# An antibody Fv against mycobacterial acyl carrier protein

The target is an acyl carrier protein from Mycobacteriaceae. The site is a mostly helical surface, with adjoining loops, that mixes nonpolar and acidic side chains.

Target: MKPSTPEAVSAALTEILRDDMNVDVRRVTPESRLIDDVGLDSVAFAVGMVAIEDKLGVALSEEDLLSCDTVGDLEAAILIKVPAAQANS

Starting Fv: VH: QVQLVQSGAEVKKPGSSVKVSCKASGYTSTVPLMSWVRQAPGQGLEYLGIILPFIGLANYNEKFKGRVTITADKSTSTAYMELSSLRSEDTAVYYCARTEVAGRHHGTSLDVWGQGTMVTVSS VL: DVVMTQSPLSLPVTLGQPASISCRSSQSVEKYGPDTNLYWFQQRPGQSPRRLIYKTSDRASGVPDRFSGSGSGTDFTLKISRVEAEDVGVYYCMQARGSWITFGQGTKLEIK

Modelled complex:
Amino acid sequence: MKPSTPEAVSAALTEILRDDMNVDVRRVTPESRLIDDVGLDSVAFAVGMVAIEDKLGVALSEEDLLSCDTVGDLEAAILIKVPAAQANS
Amino acid sequence: QVQLVQSGAEVKKPGSSVKVSCKASGYTSTVPLMSWVRQAPGQGLEYLGIILPFIGLANYNEKFKGRVTITADKSTSTAYMELSSLRSEDTAVYYCARTEVAGRHHGTSLDVWGQGTMVTVSS
Amino acid sequence: DVVMTQSPLSLPVTLGQPASISCRSSQSVEKYGPDTNLYWFQQRPGQSPRRLIYKTSDRASGVPDRFSGSGSGTDFTLKISRVEAEDVGVYYCMQARGSWITFGQGTKLEIK
Repeated sequence: MKPSTPEAVSAALTEILRDDMNVDVRRVTPESRLIDDVGLDSVAFAVGMVAIEDKLGVALSEEDLLSCDTVGDLEAAILIKVPAAQANS
Repeated sequence: QVQLVQSGAEVKKPGSSVKVSCKASGYTSTVPLMSWVRQAPGQGLEYLGIILPFIGLANYNEKFKGRVTITADKSTSTAYMELSSLRSEDTAVYYCARTEVAGRHHGTSLDVWGQGTMVTVSS
Repeated sequence: DVVMTQSPLSLPVTLGQPASISCRSSQSVEKYGPDTNLYWFQQRPGQSPRRLIYKTSDRASGVPDRFSGSGSGTDFTLKISRVEAEDVGVYYCMQARGSWITFGQGTKLEIK
């Protein structure tokens, strides 16, 4: 069952950051900036995009990602798309 | 069946810049990570940097940070590497190489290589 | 920075005999789950490099089974069980840590 609430999406994204992208999530907050604070690079972004689609069923567009500065921005972008992309199974 | 086709050889004067292109042909489904690697005559391989073309995010070898710029044009499936303030030591063959990111695991594998672009820097 | 040191730098081999190339890293090579991000490339004279081995021991598509990779931590080995004329070239190990890539110096394999 793929997450559909803000809390469930936030928890799933935290797991992706920790497990798929090797981020130390202990200091990550919604205000953390993806590049400057979390330290995501081009490889981490590519891995994260694949993991988000695989685990959350959400394919973020280039426009969606370019509008994201913080972890909170990314969570919001995912939430907007979850009902439209969610497979019922 | 994916091929990376690079721009032709260049002869440059010291102090100038060079911009090498790398076009992915026979490929339309995924925007891969694209790396740049160079090889001076008789020398080993030296990594320059990598780009995620989808969002234009590049990362560089610290040795070249400030002189190298890597960009991409998604509409033409083309990556570019520009090296400024050229010196004779920059004479090399410049390669592009790509990686697909698949599944839950990641890595930079450089699975497809371009044919190389000779850049000669001489007075 | 992770420094990759290959040994030997020059490897003359009799046709049909085995060859072994060592790669040592200054730090433990990054793992993702059970997989170690250690790669081997072959560059034949006048050609672009091609991938031989990924994940320390997995052969890339089209690579003959006489090529094998092994190792863990900081010590890695590429073996050719029976050298053929087409194996002449330079062999490079590579580690990847996120977007940071480091190559070894290369080992030139020649038929003597």

All structures and shifts in binding here are computed, not measured. Numbering is sequential along each chain; binder residues are marked VH or VL, and unmarked residues are the target's. Each design is made from, and compared with, the best so far, called the parent.

## CDR-H2 and the surface around F45

VH L57→Y replaces a leucine lying against D41, S42 and F45. Carrying it, the binder is predicted to be severely impaired relative to the parent. No reliable pose emerges; perhaps the ring is too bulky here.

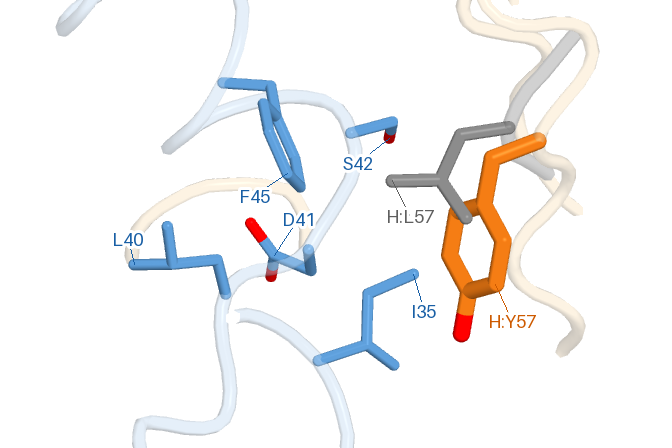
VH L57→Y overlaid on the parent's pose, with the old side chain gray, the new one orange, and target residues including D41, S42 and F45 blue. Throughout, dashed lines are the polar contacts of just the one model drawn; some don't hold up in repeat predictions, and the text doesn't count them.

VH F54→R removes a ring that contacts M49, S61, E62 and L65. My prediction is that it weakens binding. The binder docks differently, with the arginine forming salt bridges to D69 and D73, which suggests that a charge is a poor substitute on the ring's patch.

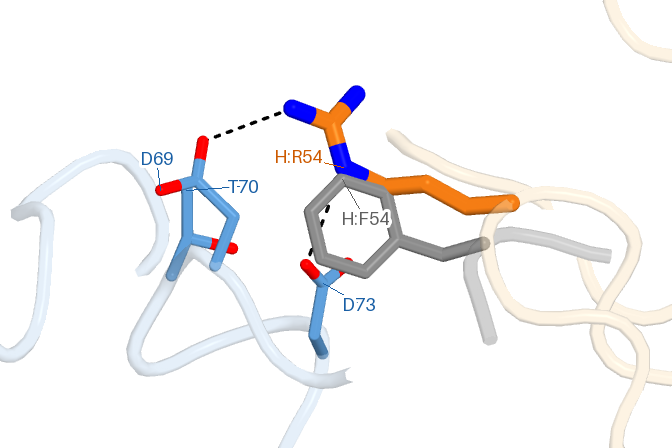
VH F54→R near D69, T70 and D73, with the parent overlaid on the new pose.

VH L52→F enlarges a residue seated against S42, F45 and A46. I'd call it a heavy loser for predicted binding. The complex is uncertain, but the helix probably leaves too little room for a ring.

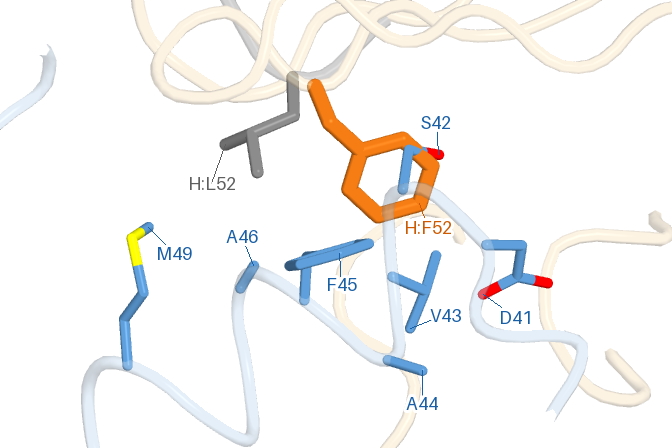
VH L52→F overlaid on the parent's pose near S42, F45 and A46.

Next is VH L52→T / VH N59→Y / VH T108→M / VL S99→Y. Beside the leucine's contacts, VH N59 hydrogen-bonds to S42, VH T108 grazes V43, and VL S99 hydrogen-bonds to D41. With these changes, modelled binding falls far below the parent's. There is no dependable pose; lost hydrogen bonds may contribute, though no single change can be blamed.

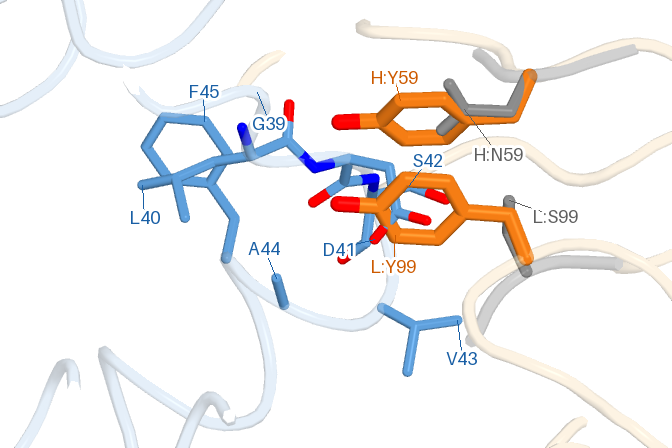
VL S99→Y / VH N59→Y overlaid on the parent's pose near D41 and S42.

VH L52→I / VH F54→L / VH I55→R / VH L57→W rebuilds the nonpolar cluster covering F45, A46, M49 and L65. I expect this set to weaken binding greatly. The binder cannot be placed reliably, plausibly because added charge and bulk disrupt a close fit.

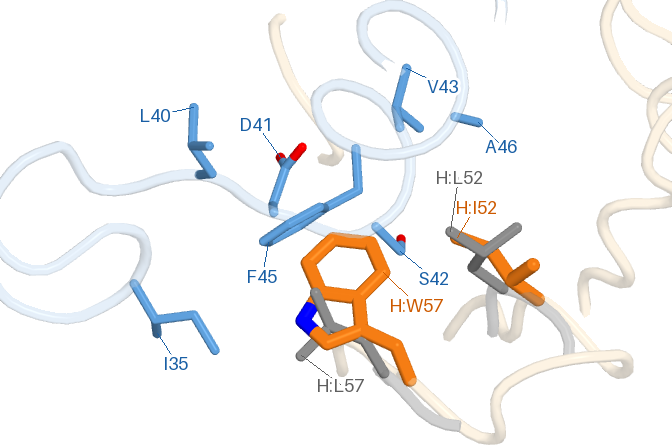
VH L57→W / VH L52→I overlaid on the parent's pose near S42, F45 and A46.

VH I50→L moves a branch on a side chain that only brushes S42 and V43. I'd call it a predicted winner, and it becomes the parent. The leucine's contacts stay marginal, while VH V31 gains contact with M49, so the benefit may be indirect.

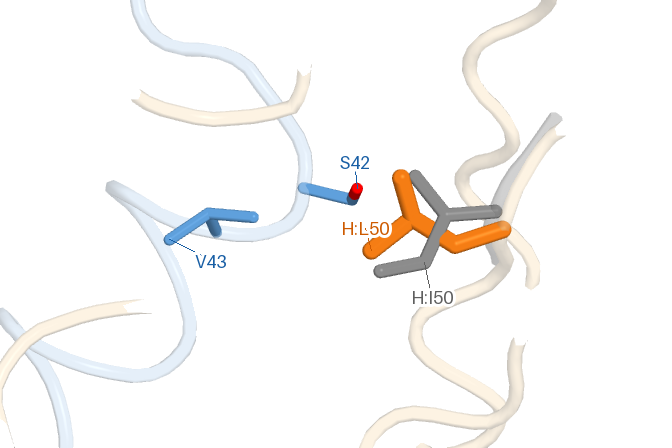
VH I50→L beside S42 and V43.

VH I55→L alters a residue resting on F45 and L65. Carrying it, the binder is essentially unchanged in computed binding, so the parent stays. Leucine also reaches E62 and L66, but VH N59 loses contact with D41, and the effects may cancel.

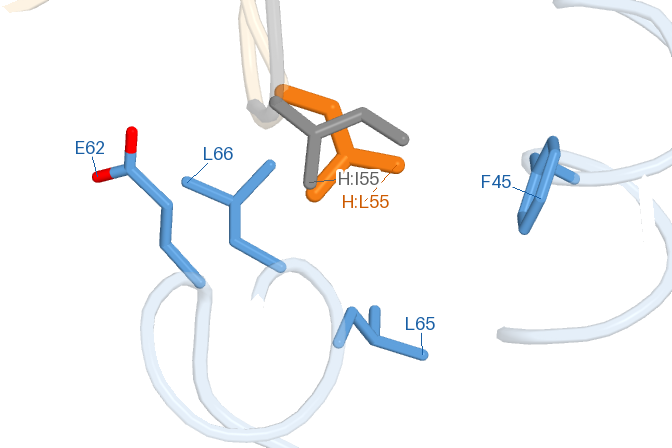
VH I55→L beside F45, E62, L65 and L66.

VH N59→T removes an amide that touches D41 and hydrogen-bonds to the backbone and side chain of S42. My expectation is much weaker binding. No trustworthy pose results; threonine is probably too short to make those bonds.

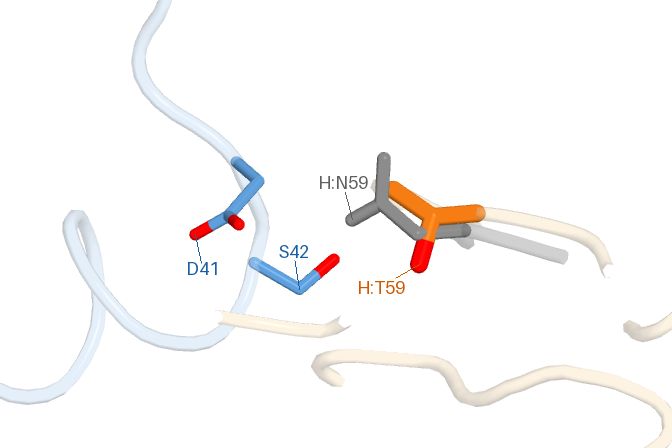
VH N59→T beside D41 and S42.

## The VH loops along the V43 to V50 helix

VH T30→N / VH I55→Y / VH L57→T / VH V101→W spans all the VH CDRs. The threonine has no steady contact, the isoleucine and leucine share F45, and the valine meets A46, V47 and V50. I'd call the set a major loser in the predictions. Its pose is unresolved, so crowding by the new rings is only a possibility.

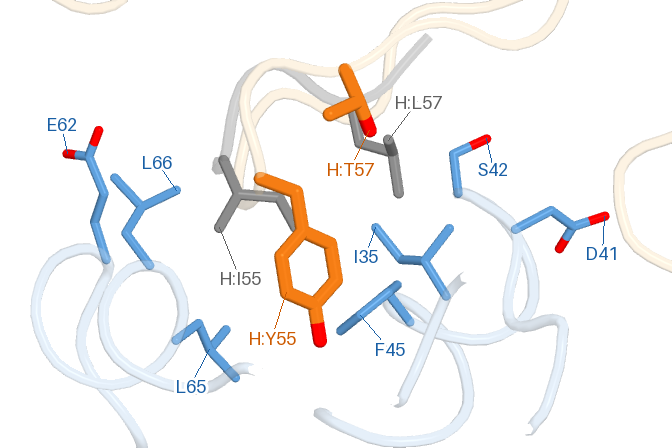
VH I55→Y / VH L57→T overlaid on the parent's pose near S42, F45 and L65.

VH V101→I adds one carbon against A46, V47 and V50. With it, modelled binding is about level with the parent's, and valine stays. Isoleucine touches the same residues, apparently fitting without adding anything useful.

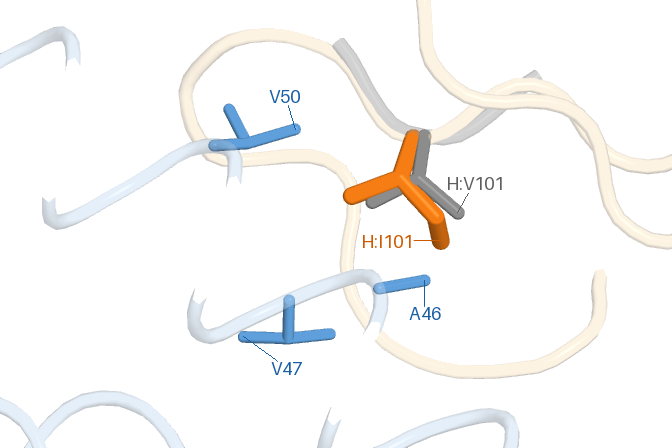
VH V101→I beside A46, V47 and V50.

Next comes VH V31→L / VH L33→I / VH I55→L / VL K31→L. The CDR-H1 pair covers S42, V43, A46 and M49, VH I55 meets F45 and L65, and the VL K31 backbone hydrogen-bonds to N22. I predict a steep drop in binding. No pose is convincing. Since VH I55→L alone is neutral, the cause likely involves the other changes.

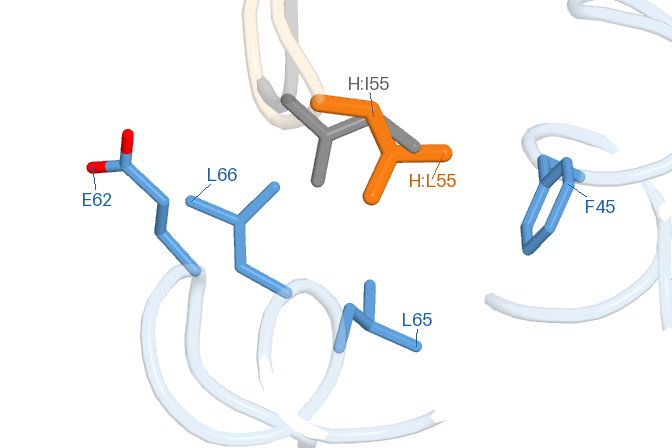
VH I55→L overlaid on the parent's pose near F45, E62, L65 and L66.

VH F54→H puts a smaller, more polar ring where phenylalanine meets M49, S61, E62 and L65. I'd call it a loser for computed binding. Histidine keeps only M49, and VH N59 loses contact with D41. As with arginine, the patch seems to miss a broad nonpolar face.

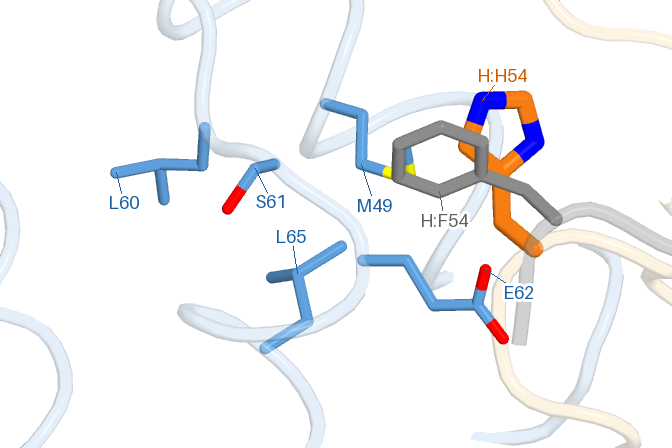
VH F54→H beside M49, S61, E62 and L65.

VH G107→V adds a side chain where glycine skims V43 and V47. Carrying it, the binder improves on the parent in predicted binding, and the change is kept. Valine itself makes only light contact. Elsewhere, VL Y32 trades packing with N22 for V47, VL S99 gains a hydrogen bond to the V43 backbone, and VH L33 loses A46. The gain may come from neighbouring loops settling differently.

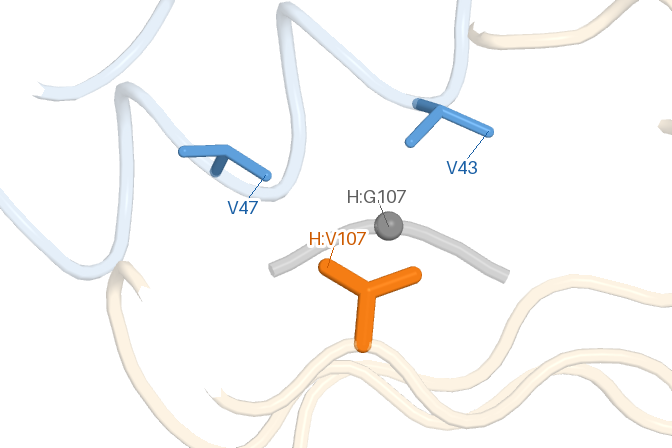
VH G107→V beside V43 and V47.

## The CDR-H3 and CDR-L1 edge

VH I55→Y / VH N59→K / VH A102→L / VL Y32→L reaches across the site. The isoleucine now touches F45, L65 and L66, the asparagine bonds to S42, the alanine grazes V50, and the tyrosine lies on V47. I expect binding to weaken sharply. No reliable complex shows why, though replacing VH N59 is also costly in the threonine design.

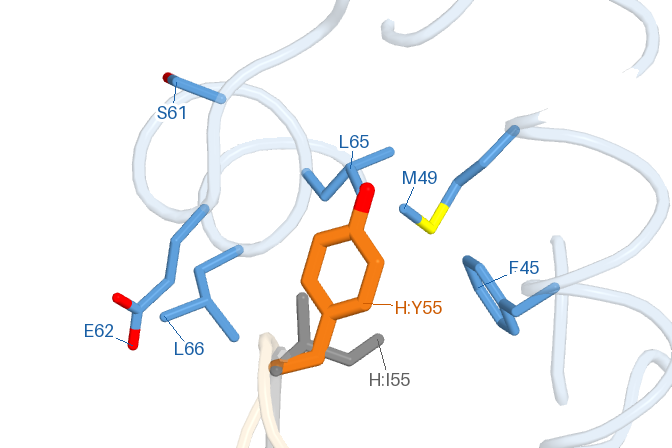
VH I55→Y overlaid on the parent's pose near F45, L65 and L66.

VH L50→I / VH A102→E / VH R104→A / VL Y32→R includes a return to the starting isoleucine. The leucine brushes S42 and V43, the alanine grazes V50, and the tyrosine contacts V47. VH R104 forms a salt bridge with D20 but sits close to the positive K55.

I'd call this set a winner for predicted binding, and it becomes the parent. VH A104 still touches D20, while VH I50, VH E102 and VL R32 make only glancing contacts, the last with N22. Relief of repulsion from K55 may outweigh the lost salt bridge, but no design isolates that effect.

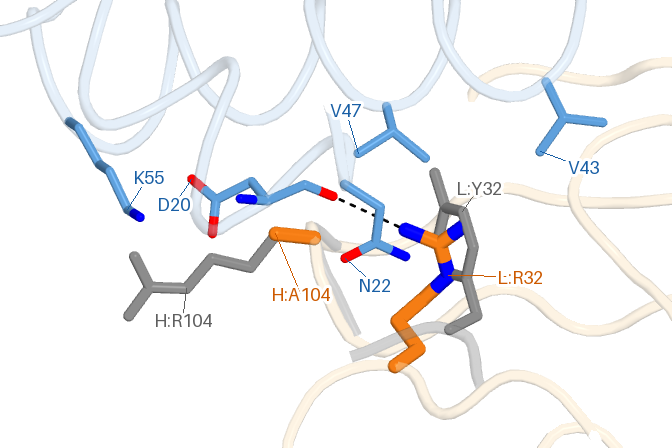
VH R104→A / VL Y32→R near D20, N22, V47 and K55.

## The polar contacts at D41 and S42

VL S99→F replaces a serine that now hydrogen-bonds to D41, S42 and the V43 backbone. Carrying it, the binder is computed to be far weaker than the parent. The pose is uncertain, but phenylalanine lacks the hydroxyl and probably crowds the start of the helix.

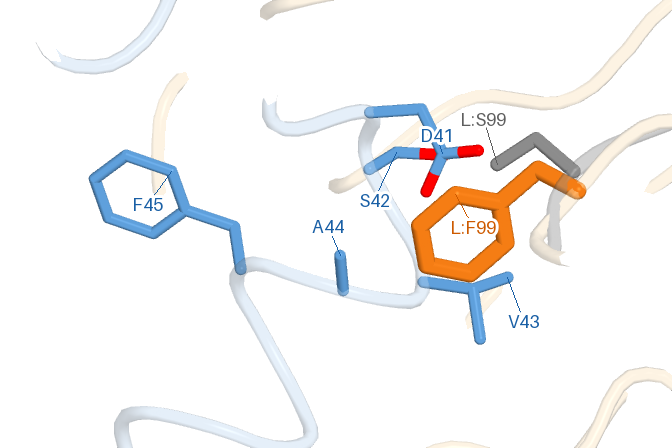
VL S99→F overlaid on the parent's pose near D41, S42 and V43.

VH V31→W / VH L57→V / VH N59→R / VL S99→G alters both residues that hydrogen-bond around D41 and S42. The old valine touches V50, and the leucine I35, S42 and F45. My prediction is a large loss of binding. Tryptophan spreads over A46, M49, V50 and L65, the new valine trades I35 for D41, and arginine forms a salt bridge with D41. Glycine only skims D41 and V43. The added contacts seemingly cannot repay the lost hydrogen bonds.

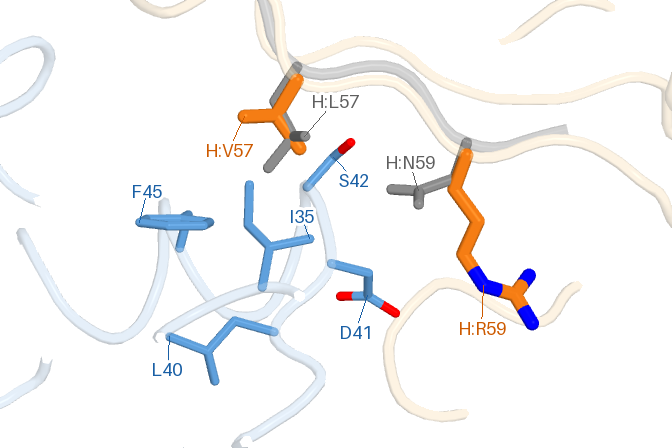
VH L57→V / VH N59→R near I35, D41, S42 and F45.

## The whole interface

The best design overall: VH: QVQLVQSGAEVKKPGSSVKVSCKASGYTSTVPLMSWVRQAPGQGLEYLGIILPFIGLANYNEKFKGRVTITADKSTSTAYMELSSLRSEDTAVYYCARTEVEGAHHVTSLDVWGQGTMVTVSS VL: DVVMTQSPLSLPVTLGQPASISCRSSQSVEKRGPDTNLYWFQQRPGQSPRRLIYKTSDRASGVPDRFSGSGSGTDFTLKISRVEAEDVGVYYCMQARGSWITFGQGTKLEIK

It differs from the start by VH A102→E / VH R104→A / VH G107→V / VL Y32→R and is predicted to bind far better.

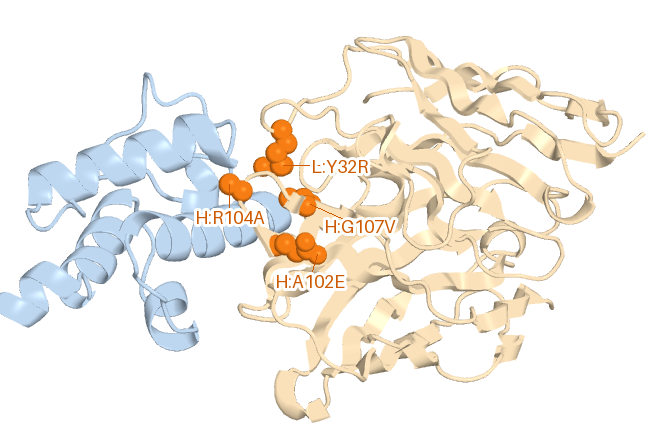
The final complex, with the target pale blue, the binder pale orange, and side chains that differ from the start as orange spheres.

The predictions favor a nonpolar CDR-H2 over F45, A46, M49 and L65: leucine at VH 52 and 57, phenylalanine at VH 54, and isoleucine or leucine at VH 55. Valine or isoleucine at VH 101 covers A46, V47 and V50. Around D41 and S42, they favor compact hydrogen-bonding side chains, namely VH N59 and VL S99.

The modelled gains come from the margins, through valine at VH 107 and a combination that removes the arginine near K55. The predictions disfavor aromatic rings at VH 52, VH 57 or VL 99, polar or charged replacements for VH F54, and giving up the hydrogen bonds around S42, even in exchange for a salt bridge and broader contact.